A histidine on one strand of the target, a bacterial UBC core domain-containing protein, meets both CDR1 and CDR2 of this nanobody binder. Around it lie loops rich in proline and charged residues, which the CDRs and part of the framework cover. All structures here are predicted, and every binding outcome is computed from them rather than measured.

Target sequence: MLPAIDEDHLRARAPDSVVSLDGGMICVLIPSFPLPANFTKTNADLLLRLSPGYPDVPPDMWWFEPPVLRADGRPIAATDVHENYLGRTWQRWSRHLAPGQWRSGIDSLESFLALVRKELEMAAKVLAA

Starting binder sequence: DVQLVESGGGLVQAGGSLRLSCAASGFTFSDRQMYWGRQAPGKGREWVSGISYDSRYAAYASSVKGRFTISRDNAKNTLYLQMNNLKPEDTALYYCAKLIEDGESEDDLDDYTYWGQGTQVTVSS

Folding the sequences together gives this model.
Amino acid sequence: MLPAIDEDHLRARAPDSVVSLDGGMICVLIPSFPLPANFTKTNADLLLRLSPGYPDVPPDMWWFEPPVLRADGRPIAATDVHENYLGRTWQRWSRHLAPGQWRSGIDSLESFLALVRKELEMAAKVLAA
Amino acid sequence: DVQLVESGGGLVQAGGSLRLSCAASGFTFSDRQMYWGRQAPGKGREWVSGISYDSRYAAYASSVKGRFTISRDNAKNTLYLQMNNLKPEDTALYYCAKLIEDGESEDDLDDYTYWGQGTQVTVSS
């Protein structure tokens, strides 16, 4: 069960989202999550997988289906692993919060999704060295 | 051990075509995104194309889009690059690549990439 603040946020900002249980994890599916320019697609389904200890245990990583690729063929670091959840194959984005970055009682899915969006913007704009 | 072995390079006149192959071993090829990169003389390495694990999505550098086609055969653990309408500026050592492990999105991508030995493509005018 999600905290009320997260349920309210999803209801207001992602009303098509689906919350379910899979493999002991709380799964939040956000369909047609918008992507910035410079990817091969304009949206993809976003999956968050939350520990039963959430929000005391922070979210970790996120998943997209279909795979999110840069339109220019440059790889996105740590996104080439695929995992099966909810009967679908998902592209894993292996990104981790720094120690102390997650503040229990303050941070929420709203703040985590803001981080997801920031990471997408960075992935869209990073140039080869 | 991960091995990526490219072949199919050679000398070709401008306007010609070549098909590169990359034989992959030492990992589960069908689960991984795969890429081609290239390095021209005196230049840094650049990314050319990438393809999803299941071939549904492919992407290309603007300089090769419309001329190059990436493909894969997961049953044969092989990645391909069909290169048409070749230009002298396509002259480079071409590498097959896969990512190795987790890393920062901006940093050290080459350091977290398995690269093959490369196959030389030389396009004469």
């Amino acid at each position: 069960m999600l905290p009320a603040i997260d349920e309210d946020h999803l209801r207001a900002r992602a009303p098509d989202s689906v919350v379910s249980l899979d493999g002991g994890m709380i799964c939040v599916l956000i369909p047609s999550f918008p992507l910035p320019a410079n990817f091969t697609k304009t949206n993809a389904d976003l999956l968050l997988r939350l520990s039963p200890g959430y929000p005391d245990v922070p979210p970790d990583m996120w998943w997209f289906e279909p795979p999110v690729l840069r339109a220019d063929g440059r790889p996105i670091a740590a996104t080439d692993v695929h995992e099966n959840y909810l009967g679908r194959t998902w592209q894993r984005w292996s990104r981790h919060l720094a120690p102390g970055q997650w503040r229990s009682g303050i941070d929420s899915l709203e703040s985590f999704l803001a981080l997801v969006r920031k990471e997408l913007e960075m992935a869209a704009k990073v140039l080869a060295a | 051990d991960v091995q990526l072995v490219e072949s199919g390079g050679g000398l070709v006149q401008a306007g010609g075509s070549l098909r590169l192959s990359c034989a992959a071993s030492g990992f589960t090829f069908s689960d991984r995104q795969m890429y081609w990169g290239r390095q021209a003389p005196g230049k840094g390495r650049e990314w050319v194309s990438g393809i999803s694990y299941d071939s549904r999505y492919a992407a290309y550098a603007s300089s090769v889009k419309g001329r190059f086609t990436i493909s894969r055969d997961n049953a044969k653990n092989t990645l391909y690059l069909q290169m048409n309408n070749l230009k002298p500026e396509d002259t480079a050592l071409y590498y097959c690549a896969k990512l190795i492990e987790d890393g920062e999105s901006e940093d050290d991508l080459d350091d977290y990439t398995y690269w093959g030995q490369g196959t030389q493509v030389t396009v004469s005018s």

Numbering is sequential along each chain and follows no antibody scheme, and the histidine is target H82. Each step is compared with the working design, the best variant up to that point.

## Step 1: G103W

With G103W, the predicted association of the binder with the target deteriorates. The CDR3 glycine only grazes target A77 and A78, and tryptophan does no more against A78 and S94. The large ring finds no real packing and may cost the loop flexibility, so glycine stays.

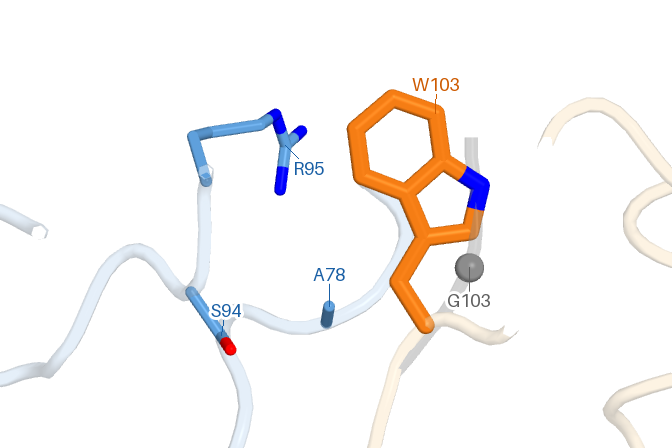
G103W beside target A78, S94 and R95, with the old side chain in gray, the new one in orange and target residues in blue. The close-ups each come from a single predicted structure, whose polar contacts are dashed; the text goes by what most predictions agree on, which may be fewer bonds.

## Step 2: Y57K

Our model estimates that Y57K greatly diminishes binding. In CDR2, tyrosine rests against target K41, P66 and P67. Lysine trades P67 for L69 and brings its positive charge close to K41, so repulsion probably compounds the loss of the ring. Binder Q33 gains a hydrogen bond to the target T79 backbone, but the substitution is dropped.

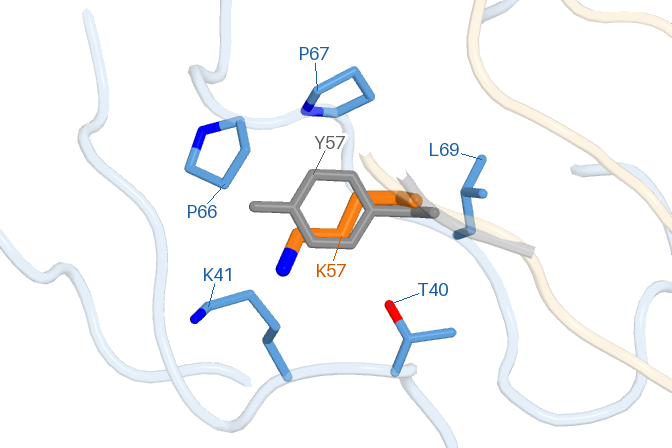
Y57K with target T40, K41, P66, P67 and L69.

## Step 3: Y57W

In the prediction, Y57W appears to compromise binding severely. Tryptophan keeps the contacts with target K41, P66 and P67, and binder S105 now reaches target R95. However, binder Y53 leaves P67, and binder Y60 loses its backbone hydrogen bond with target A71. The larger ring may fit this surface awkwardly, and it is not kept.

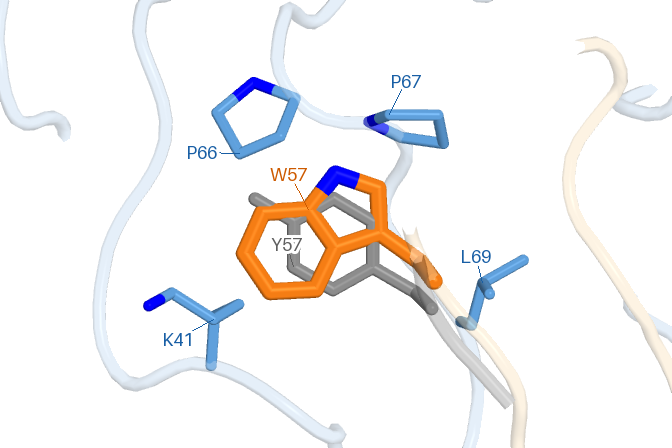
Y57W against target K41, P66, P67 and L69.

## Step 4: Y53S

When Y53S is introduced, the computed verdict for binding is improvement. The CDR2 tyrosine spans target P67, H82 and T89, whereas serine touches H82 alone and hydrogen-bonds to it. In CDR1, binder D31 now bonds to H82 backbone to backbone, while Q33 pairs with the target D80 backbone and also bonds to H82.

A smaller side chain probably lets CDR1 settle against this stretch. Binder A59 and Y60 lose their contacts with target A71, which therefore look dispensable. Y53S enters the working design.

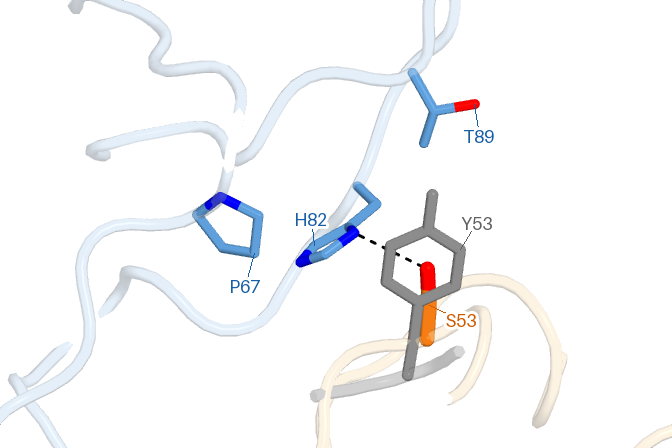
Y53S with target P67, H82 and T89.

## Step 5: Y57Q

With Y57Q, the modelled association seems to weaken. Glutamine retains target K41, P66 and P67 and adds L69, while binder S52 and A59 pick up target P67 and A71, respectively. Despite the added contacts, a flexible amide may cover the prolines less well than a flat ring does. The working design is unchanged.

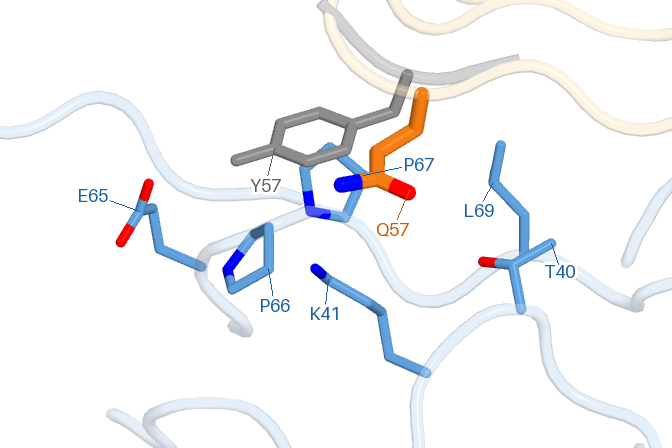
Y57Q among target T40, K41, E65, P66, P67 and L69.

## Step 6: Q33H

Our model estimates that Q33H sharply diminishes binding. The CDR1 glutamine lies against target D80 and H82 and hydrogen-bonds to H82 and Q91. Histidine keeps the D80 contacts and touches target P67, but makes neither of those two bonds, and binder S53 no longer packs against H82. A rigid ring probably cannot reproduce the reach of the amide, so glutamine stays.

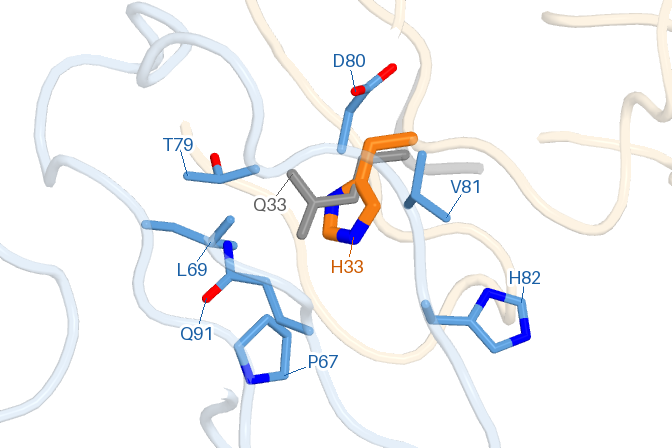
Q33H with nearby target residues, including P67, D80, H82 and Q91.

## Step 7: S53H

By the calculation, S53H appears to compromise binding badly. Like serine, histidine touches target H82 and hydrogen-bonds to it. The losses fall in CDR1, where binder D31 and Q33 give up their bonds to H82 and R32 comes away from target V81. This supports the idea that bulk at position 53 holds the neighboring loop off the target. Serine is retained.

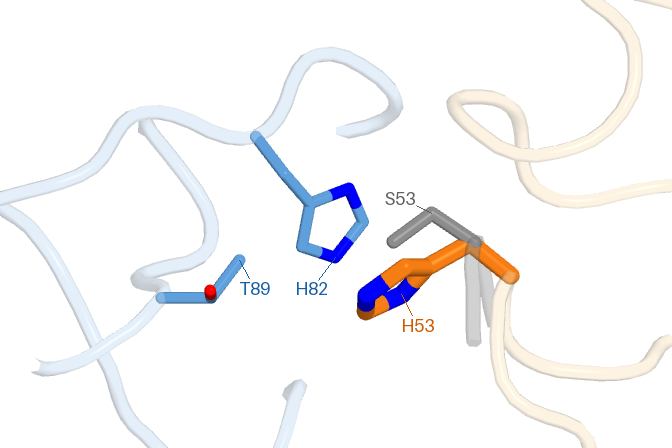
S53H beside target H82 and T89.

## Step 8: Y35I/A59Y

When Y35I/A59Y is introduced, the predicted verdict is a large impairment of binding. Beforehand, Y35 in CDR1 rests on target P75, and A59 in CDR2 only brushes T40 and the target loop around A71. The variant cannot be placed reliably, so its contacts are unknown. Lost packing at position 35 and crowding at 59 are both plausible, but neither is isolated. Both substitutions are dropped.

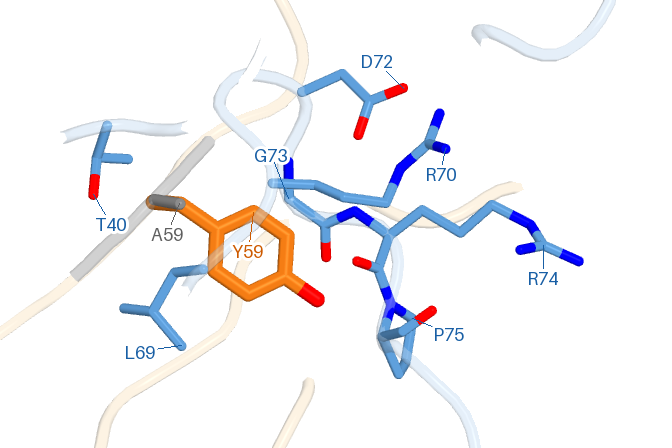
A59Y near target T40, L69, R70 and D72 to P75, with the variant laid onto the earlier design's pose.

## Step 9: R32N

With R32N, the predicted association deteriorates steeply. The CDR1 arginine forms a salt bridge with target D80 and lies along D80 and V81. Asparagine, shorter and neutral, hardly reaches either. Both charge and length probably matter here, and arginine stays.

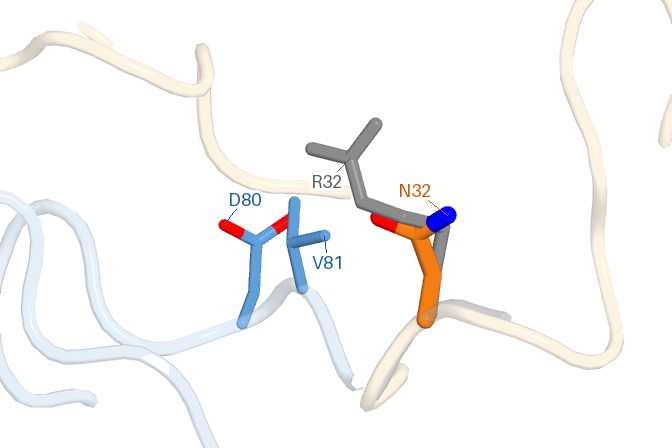
R32N with target D80 and V81.

## Step 10: Y57K

Our model estimates that Y57K, now combined with serine at position 53, again greatly diminishes binding. This time no dependable pose emerges to show what replaces the tyrosine's contacts with target K41, P66 and P67. The charge repulsion suggested by step 2 remains a reasonable guess, and lysine is set aside.

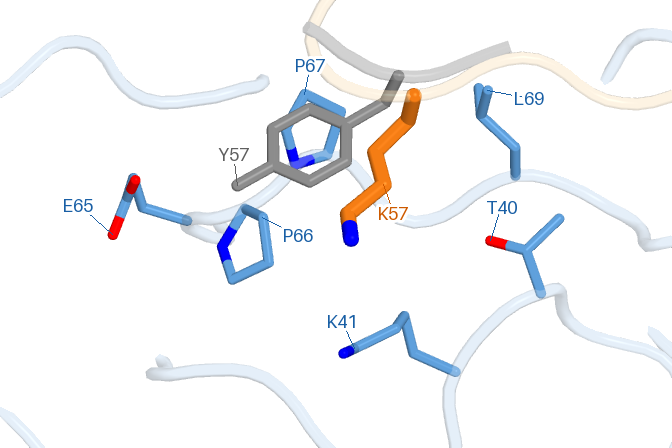
Y57K near target T40, K41, E65, P66, P67 and L69.

## Step 11: Y57H

In the prediction, Y57H appears to boost binding. Histidine stays on target P66 and P67 but, unlike tyrosine, no longer presses against K41. Taken with lysine, glutamine and tryptophan, this suggests that the spot suits a compact, flat ring that covers the prolines and leaves K41 room. Y57H joins the working design.

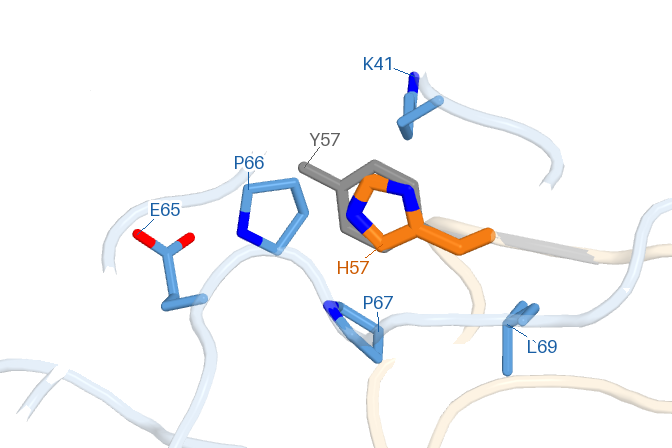
Y57H with target K41, E65, P66, P67 and L69.

## Step 12: Q33I

When Q33I is introduced, the computed verdict for binding is impairment. Isoleucine preserves the backbone bond with target D80 and the packing against D80 and H82, and it adds L69. Its hydrocarbon side chain cannot hydrogen-bond to H82 or Q91, however. Histidine loses the same two bonds, which points to them as the value of glutamine, and Q33 stays.

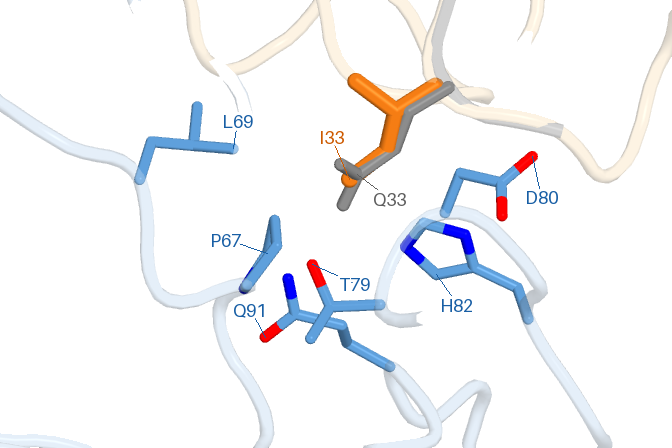
Q33I among target P67, L69, T79, D80, H82 and Q91.

## Step 13: D31H

With D31H, the modelled association seems to hold. This CDR1 position bonds to target H82 backbone to backbone, which histidine does just as aspartate does. That probably explains why the side chain matters little. With no clear gain, the working design keeps D31.

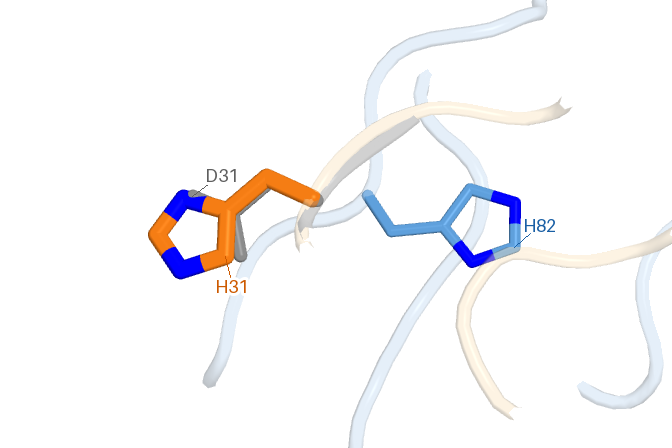
D31H beside target H82.

## Step 14: E106M

Our model estimates that E106M strongly diminishes binding. The CDR3 glutamate lies against target I76 and A77, hydrogen-bonds to the A77 backbone and forms a salt bridge with R95. Methionine lacks the carboxylate and keeps only a glancing contact with A77. Several interactions vanish together, so their shares in the loss are unclear. Glutamate is retained.

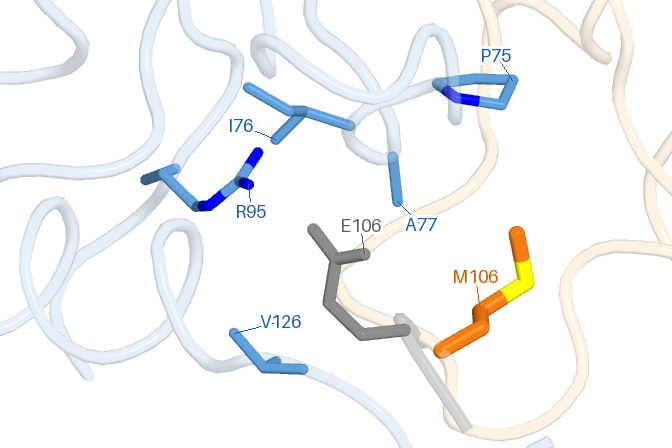
E106M with target P75, I76, A77, R95 and V126.

## Step 15: S55G/D102G

By the calculation, S55G/D102G appears to boost binding. Neither position 55 in CDR2 nor 102 in CDR3 touches the target consistently, before or after. Binder R56 and E106 even lose their salt bridges with target E65 and R95, and binder E101 leaves target V81.

The contacts do not explain the gain. Glycine may ease strain in the loops, but neither substitution can be credited alone. Both are carried forward.

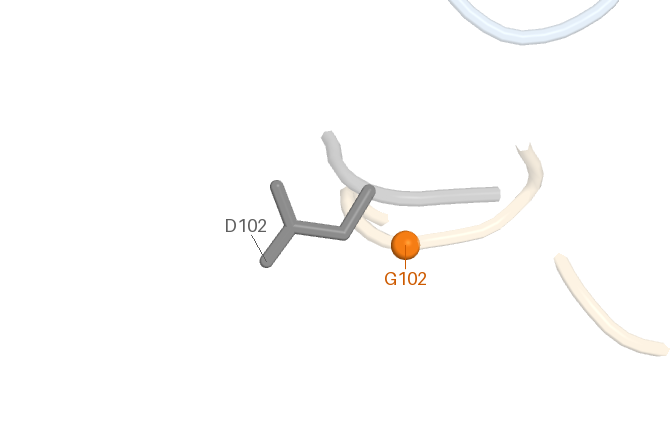
D102G, with no target residue close enough to be drawn.

## Step 16: E104T/L109F

When E104T/L109F is introduced, the predicted verdict for binding is impairment. In CDR3, E104 hydrogen-bonds to target H96, whereas the shorter threonine merely skims A77. Binder L109 sits against target R74 and P75, whereas phenylalanine finds no stable contact. Either loss could account for the result, and neither substitution is kept.

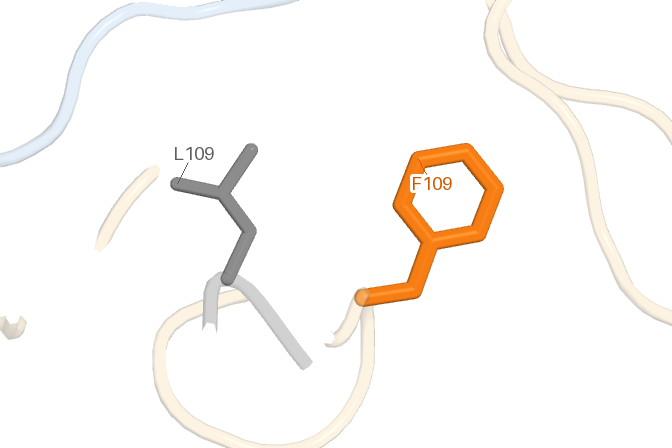
L109F, with the old binder laid onto the new pose and no target residue close enough to be drawn.

## Step 17: S53H/H57Y

With S53H/H57Y, the computed association seems to deteriorate. Histidine at 53 keeps the contacts with target H82, but binder Q33 again loses its bond to that residue. Tyrosine at 57 covers the two prolines and returns to target K41. Binder A59 regains target A71, and binder E106 its salt bridge with R95, without making up the difference. The result agrees with steps 7 and 11, although the pair's effects cannot be separated here. Both substitutions are dropped.

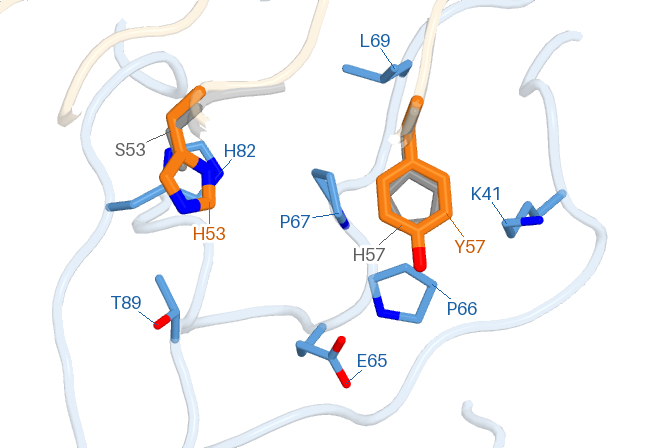
S53H/H57Y with target residues including K41, P66, P67, H82 and T89.

## What the target wants

The best design overall is the one from step 15. It carries Y53S/S55G/Y57H/D102G and is predicted to bind far better than the start.

Final binder sequence: DVQLVESGGGLVQAGGSLRLSCAASGFTFSDRQMYWGRQAPGKGREWVSGISSDGRHAAYASSVKGRFTISRDNAKNTLYLQMNNLKPEDTALYYCAKLIEGGESEDDLDDYTYWGQGTQVTVSS

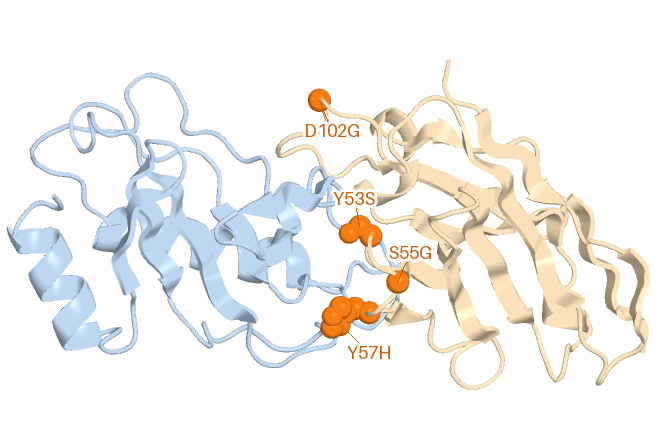
The whole final complex, with the target in pale blue, the binder in pale orange and side chains that differ from the start as orange spheres.

The predictions favor a binder whose CDR1 lies closely along target D80 to H82. That calls for a long, positive arginine at binder position 32 to pair with D80, a glutamine at 33 to bond with H82 and Q91, and a small, polar serine nearby at 53. Position 31 works through its backbone and tolerates histidine. Over target P66 and P67, a compact ring at binder position 57 does best, with histidine ahead of tyrosine.

Binder Y35, W47, L99 and L109 supply aromatic and aliphatic packing around target P75, though none is varied alone. In CDR3, the predictions favor glutamate over methionine at 106, even though its salt bridge is absent from the final design. They also favor keeping E104 and L109, and placing glycines at 55 and 102, each judged only as a pair.

The changes to avoid are bulk at binder positions 53 and 103, lysine, glutamine or tryptophan at 57, the Y35I/A59Y combination, and loss of the polar side-chain bonds at 32 and 33. Added contacts alone are a poor guide, since several variants gain them and are still expected to bind more weakly.